Mutations in a nanobody designed against a PIN domain-containing protein

The target was a PIN domain-containing protein from Eubacteriales.

Target sequence: MQVLIDTNVVLDVLMQRSGYELSGRVLQMSGKGIIRGFLSASAVTDIYYILNRQMKDRVRTVDSIKTILSLIDVADVTGEDIREALDSGWKDFEDCVQNRVAVHNHARYIVTRNIKDYEGGGPQPVTPEEFLKHMEPNE

Starting nanobody (VHH), numbered sequentially along the chain: QVQLVESGGGLVQPRGSLRLSCAASGFTLLFATVSWYRQAPGKEREMVSTIRVLTGETNYSDSVKGRFTISRDNAKNTVYLHMNSLKPEDTAVYYCNAEDFRRNPWGQGTQVTVSS

The predicted pose of the binder on its target:
């Protein structure tokens, strides 16, 4: 199962923001091979920028990203993704780019805190908690 | 640079208590399984307790169950071993280990001595 992980879900884990444990469990499912979680390449650069400003330590920032990428994959952002996003009419251009990457990588879900940002794009937006309830074998 | 540092060891009377700390620097413990091991002189290293840091799921050897508690403080990137009702048999060097998908470092150990 292919799942796009939204930038803020990863940042919540790395910066231990509200709800980070649930987000971390989603990433760990991907590390265990239960799902194929992925970020877009553009999301990785955004995470670097934000995390490095918080940490003010390049070595720690790079190591944190390498740790995330040991759990989830990186998907390319293509020129096609960009051109489709520019033509989409979506209010938020960056969210549309993430949606196009998710579509082209056959994502079933987008795991995000902000479900409304991705509604109507094809992949089903879900919160980390909603995703875990759907996927947990505890029955 | 990846490093685990144990602290909190010392000399204690029987039935006393100690808290060991395993602090990580250079990497996050969040996705690791952290384990405490101990080794008494002339004996093999044995597992004492483990914690899956993200979830808090714990495990204990039979010899320490009910007396020791492993815990984590994710904000401090630290795992603790709370040792209660200590016995002379608990005298050992205590080591922490952290294994995740990237690496498996060990600390250098901290001595716990329970006077007989």
């Amino acid at each position: 199962m292919q799942v796009l992980i939204d930038t803020n879900v990863v940042l919540d884990v790395l910066m231990q923001r509200s709800g980070y444990e649930l987000s971390g469990r989603v990433l760990q499912m991907s590390g265990k091979g239960i799902i194929r979680g992925f970020l877009s390449a553009s999301a990785v650069t955004d995470i670097y920028y934000i995390l490095n400003r918080q940490m003010k330590d390049r070595v720690r920032t790079v190591d944190s990203i390498k740790t995330i990428l040991s759990l989830i994959d990186v998907a390319d952002v293509t020129g096609e993704d960009i051109r489709e996003a520019l033509d989409s009419g979506w209010k938020d251009f960056e969210d549309c780019v993430q949606n196009r990457v998710a579509v082209h990588n056959h994502a079933r879900y987008i795991v995000t805190r902000n479900i409304k940002d991705y509604e109507g794009g094809g992949p089903q937006p879900v919160t980390p908690e909603e995703f875990l309830k759907h996927m947990e074998p505890n029955e | 640079q990846v490093q685990l540092v144990e602290s909190g060891g010392g000399l204690v009377q029987p039935r006393g208590s100690l808290r060991l700390s395993c602090a990580a620097s250079g990497f996050t413990l969040l996705f690791a399984t952290v384990s405490w091991y101990r080794q008494a002189p002339g004996k093999e290293r044995e597992m004492v307790s483990t914690i899956r840091v993200l979830t808090g799921e714990t495990n204990y050897s039979d010899s320490v169950k009910g007396r020791f508690t492993i815990s984590r403080d994710n904000a401090k990137n630290t795992v603790y071993l709370h040792m209660n009702s200590l016995k002379p048999e608990d005298t050992a060097v205590y080591y922490c280990n952290a294994e995740d998908f990237r690496r498996n470092p060990w600390g250098q150990g901290t001595q716990v001595t329970v006077s007989s």

Nothing was measured in the laboratory, and all structures and effects on binding are a model's predictions.

1. The CDR3 mutation R102I made predicted binding far weaker than for the starting nanobody, which remained the baseline. The arginine had formed a salt bridge with target D63, hydrogen-bonded to the D63 backbone and to T67, and rested against K66, T67 and S70 on the same helix. The variant could not be placed reliably, plausibly because isoleucine lacks the reach and polar tip behind those contacts.

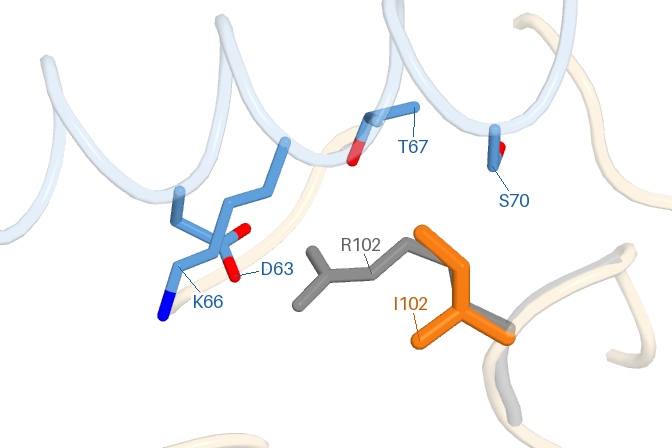
R102I laid onto the baseline pose near target D63, K66, T67 and S70, with the old side chain gray, the new one orange and target residues blue. These views use one predicted model apiece and draw its polar contacts as dashes; the description keeps to bonds found in a majority of the models.

2. F101S, also in CDR3, was expected to hurt binding. The phenylalanine had packed against target G31 and L71, whereas serine made a hydrogen bond to target S70. That bond apparently did not make up for the lost nonpolar packing.

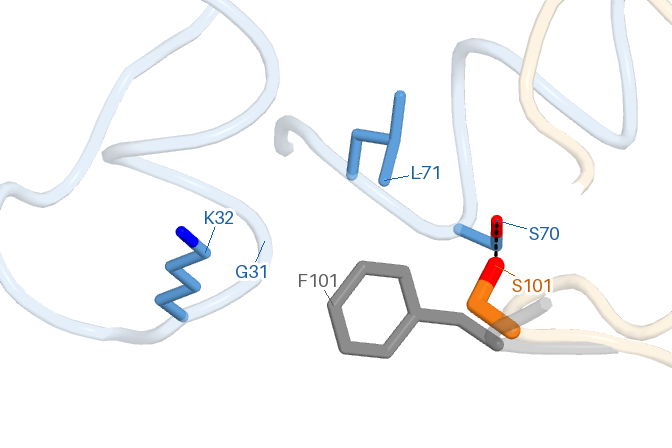
F101S with target G31, K32, S70 and L71.

3. The CDR1 variant F31S was predicted to bind far worse. The ring had covered a hydrophobic patch formed by target V13, G24 and L71, and with serine no dependable binding mode emerged. A small polar side chain probably left too much of this patch uncovered.

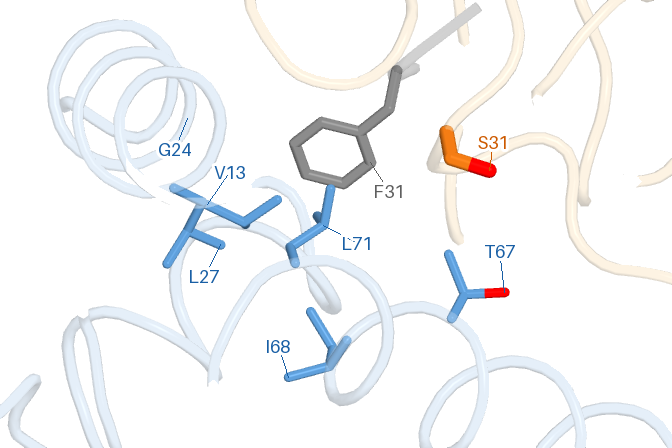
F31S with target V13, G24, L27, T67, I68 and L71.

4. With L30T in CDR1, predicted binding was weaker. Leucine had lain against target Y20, while the shorter threonine only grazed target V13 and Q16. Binder F31 gained packing on target T67, but this seemingly did not offset the loss of contact with the tyrosine.

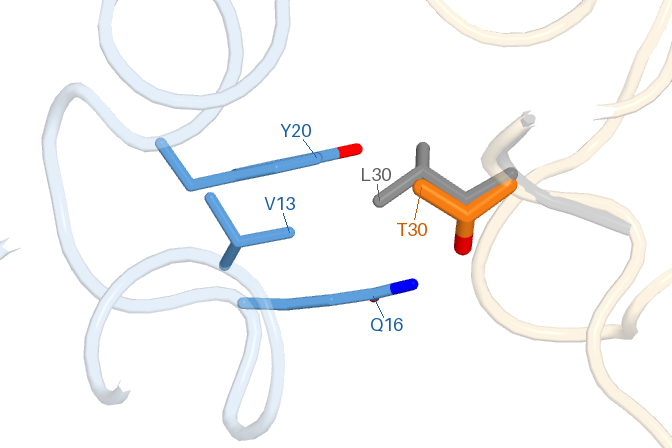
L30T with target V13, Q16 and Y20.

5. The CDR1 variant G26I was predicted to bind far better and became the baseline. Glycine, which has no side chain, had scarcely reached target D63. Isoleucine packed against both V59 and D63 of the target, probably helping by burying more of the helix already held by binder R102.

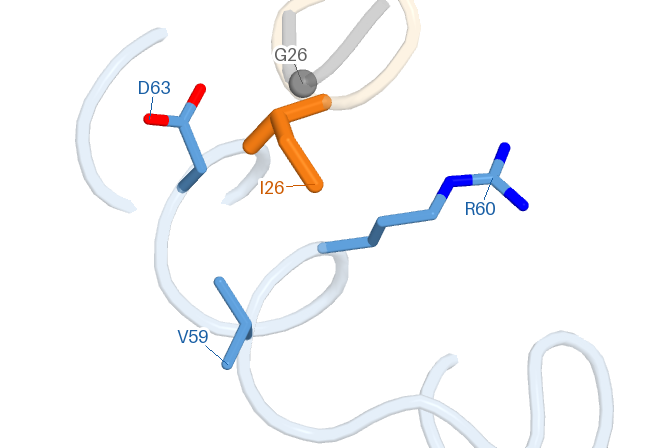
G26I with target V59, R60 and D63.

6. F31I made predicted binding far weaker than for the G26I baseline. In that baseline, the ring sat among target V13, G24, L27, Q28, I68 and L71. The variant adopted another pose, with isoleucine against target V13, Q16 and Y20. Hydrophobicity alone thus appeared insufficient here, and the size and flat shape of the ring probably mattered.

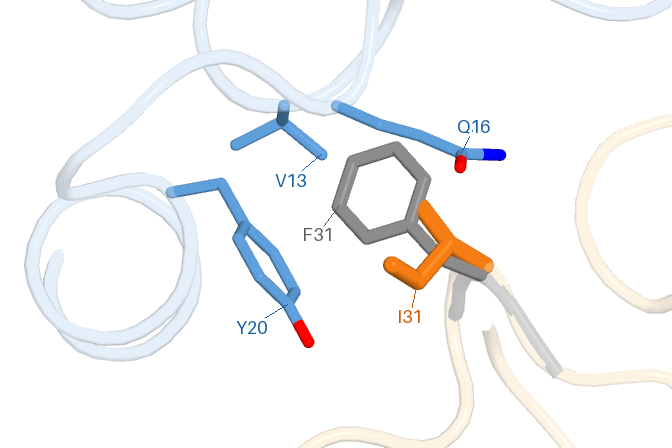
F31I with target V13, Q16 and Y20, the baseline binder laid onto the variant's pose.

7. F27Y in CDR1 left predicted binding about the same and was not kept. Both phenylalanine and tyrosine made only glancing contact with target D63, so the added hydroxyl seemed to find no useful partner.

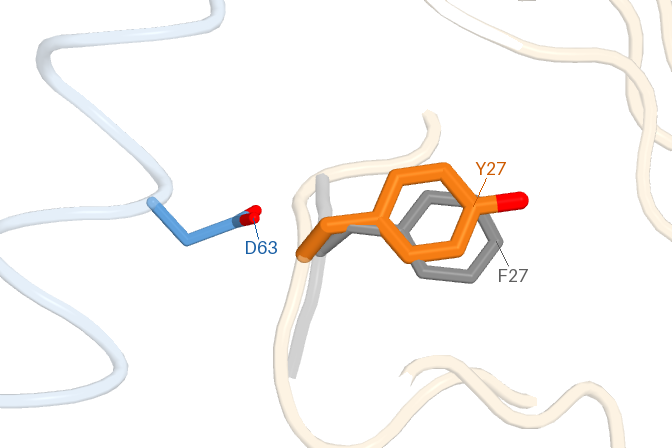
F27Y with target D63.

8. The CDR3 charge reversal E99K was expected neither to help nor to hurt, and the baseline stood. Neither side chain kept a consistent contact with the target, which may explain why the charge mattered little. Binder L30 picked up packing on target V13 without evident benefit.

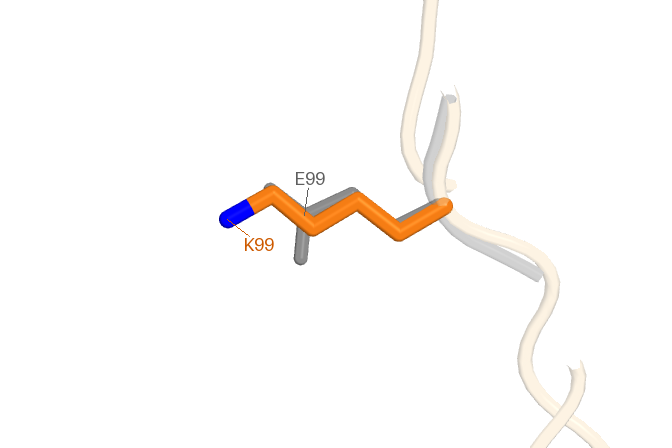
E99K, with no target residue near enough to be drawn.

9. F31G was predicted to bind worse. Removing the ring gave up its packing in the patch around target V13, L27 and L71, and the nanobody settled differently, with the glycine backbone hydrogen-bonded to target Q16. The penalty was smaller than for isoleucine, a difference the contacts did not clearly explain.

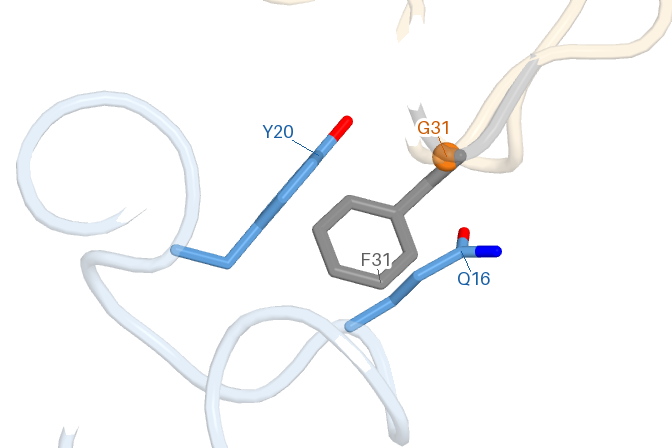
F31G with target Q16 and Y20, the baseline binder laid onto the variant's pose.

10. R102G was expected to hurt binding greatly. Glycine could supply neither the salt bridge to target D63 nor the side-chain hydrogen bonds and packing along that helix, and the position of the nanobody became uncertain. Although the baseline arginine lay near the positive target K66, its favorable contacts apparently outweighed any repulsion.

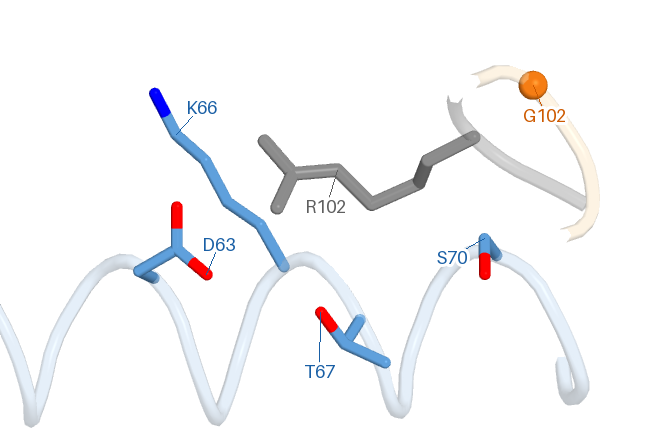
R102G laid onto the baseline pose, with target D63, K66, T67 and S70.

11. In CDR2, L54K gave far weaker predicted binding. Leucine had nestled against G24, R25 and Q28 on a target helix, and the variant yielded no trustworthy complex. Lysine probably fitted this spot less well than the compact, nonpolar leucine, and its charge near target R25 may have added to the cost.

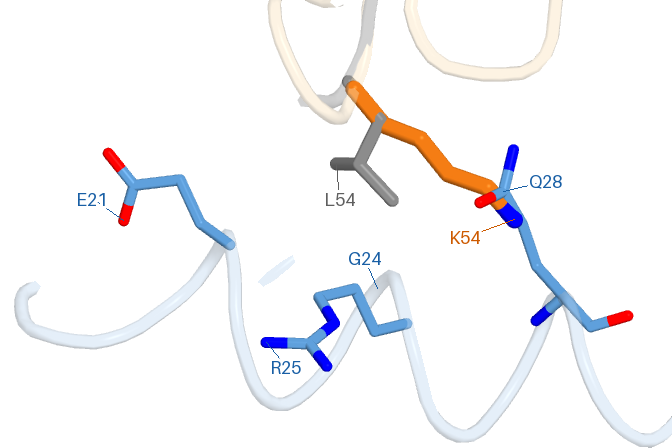
L54K laid onto the baseline pose, with target E21, G24, R25 and Q28.

12. The L54T variant was predicted to bind far worse. No reliable arrangement replaced leucine's packing on target G24, R25 and Q28. Threonine is uncharged but shorter, more polar and branched nearer the backbone, which suggested that fit mattered here regardless of charge.

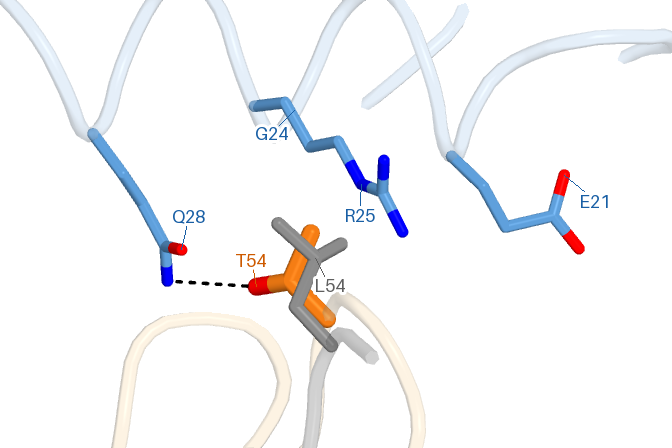
L54T with target E21, G24, R25 and Q28.

13. With D100P in CDR3, predicted binding was much weaker. The aspartate had only brushed target T67, so lost contacts hardly explained why the variant could not be placed with confidence. Proline restricts the backbone and may have distorted the loop that presents binder F101 and R102.

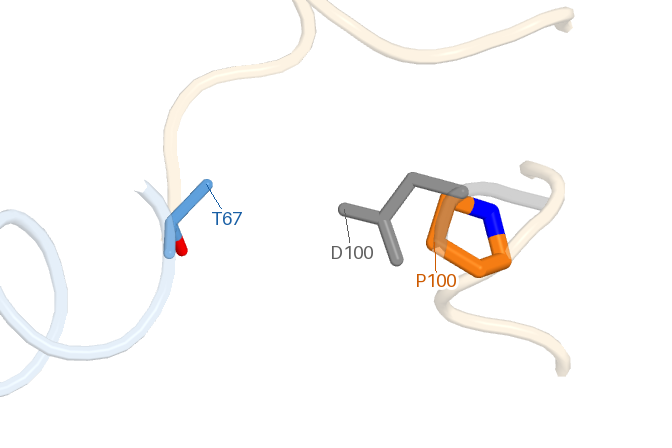
D100P laid onto the baseline pose, with target T67.

14. R103D in CDR3 left predicted binding essentially unchanged and was not adopted. The arginine's salt bridge to target D63 disappeared, and aspartate made no lasting contact. Meanwhile, binder T28 and F31 gained packing on target T67, and binder R102 no longer lay close to the like charge of target K66. These shifts may have balanced the loss.

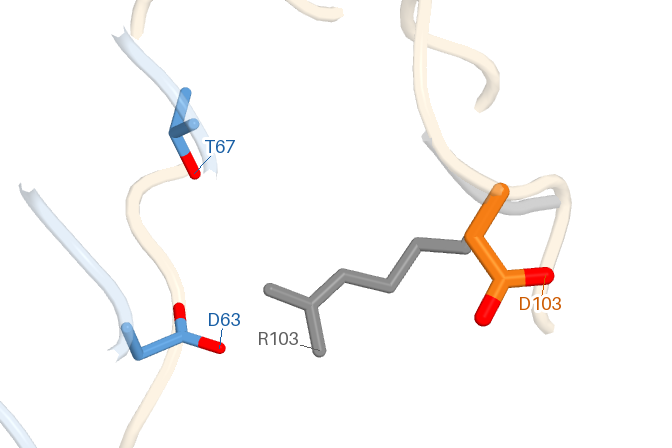
R103D with target D63 and T67.

15. R103S was predicted to bind about as well as the baseline, which was retained. Serine also lost the bridge to target D63 and found no stable partner, with the same shifts at binder T28, F31 and R102. The similar results for an acidic and a neutral replacement suggested that this salt bridge gave little net benefit.

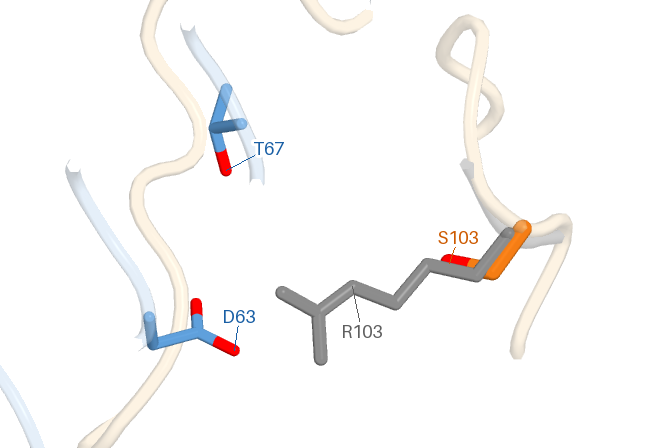
R103S with target D63 and T67.

16. L54Y was expected to hurt binding severely. Where leucine had fitted against target G24, R25 and Q28, tyrosine gave no well-defined complex. Its ring may have been too bulky, and together with the lysine and threonine results this pointed to a site suited to leucine's size and shape.

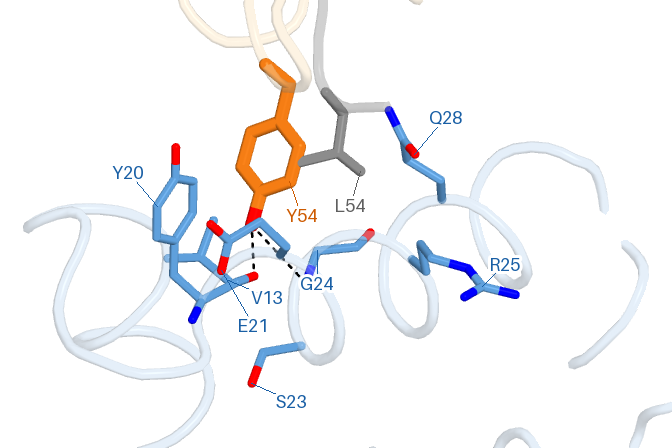
L54Y with target V13, Y20, E21, S23, G24, R25 and Q28.

17. The charge reversal R102E was predicted to bind far worse. The arginine's network around target D63 and T67 was lost, and in an altered pose the glutamate merely skimmed target R25 and Q28. Repulsion from target D63 may have contributed, but the uncharged isoleucine and glycine were also very costly, so losing arginine's contacts was the likelier common cause.

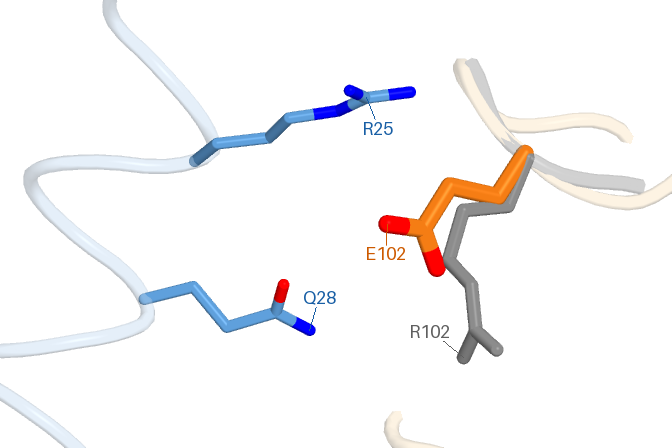
R102E with target R25 and Q28, the baseline binder laid onto the variant's pose.

18. The CDR2 charge reversal R52E was predicted to bind better and became the baseline. Arginine had placed a positive charge near target K32, whereas glutamate held no persistent contact with the target. The gain therefore probably reflected relief of repulsion rather than a new salt bridge, and it came even though binder F31 lost its packing on target Q28.

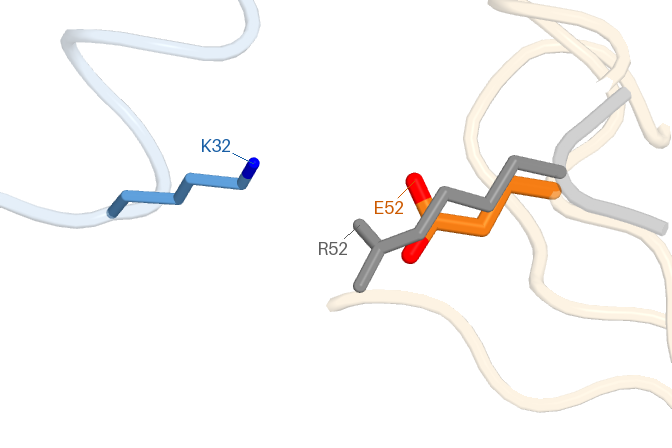
R52E with target K32.

The best design carried G26I and R52E. Its interface was modelled with confidence, and it was predicted to bind far better than the starting nanobody.

Final sequence: QVQLVESGGGLVQPRGSLRLSCAASIFTLLFATVSWYRQAPGKEREMVSTIEVLTGETNYSDSVKGRFTISRDNAKNTVYLHMNSLKPEDTAVYYCNAEDFRRNPWGQGTQVTVSS

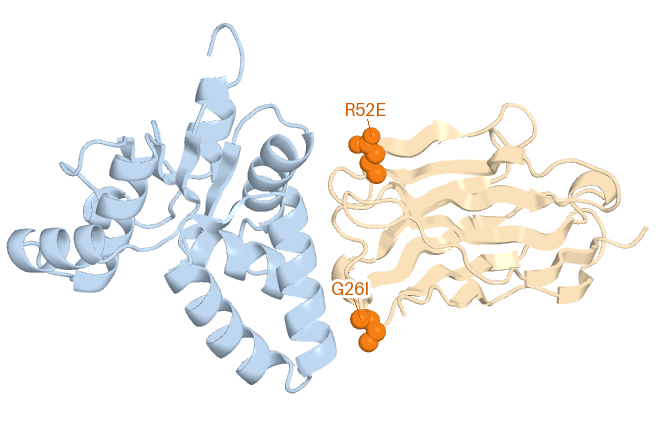
The final complex, with the target pale blue, the binder pale orange and the side chains from G26I and R52E as orange spheres.

Overall, the predictions favored closely fitting hydrophobic side chains against the target's helices, together with an arginine anchor. Binder F31 covered target V13, G24, L27 and L71, binder L54 fitted against target G24, R25 and Q28, and binder R102 bonded to target D63 and T67. Every replacement tried at these positions weakened predicted binding, usually greatly. Further support came from leucine at binder position 30 against target Y20 and phenylalanine at position 101 against target G31, K32 and L71. Framework N74 of the binder hydrogen-bonded to target Q16 and Y20, but its contribution was not tested.

The predictions also favored a hydrophobic side chain such as isoleucine at binder position 26, reaching target V59 and D63, and glutamate over arginine at position 52, near target K32. Binder positions 27, 99 and 103 tolerated the mutations tried. The features to avoid were small or polar replacements at the hydrophobic contacts, a different side-chain shape at 31 or 54, loss of arginine at 102, proline at 100, and a positive charge beside target K32.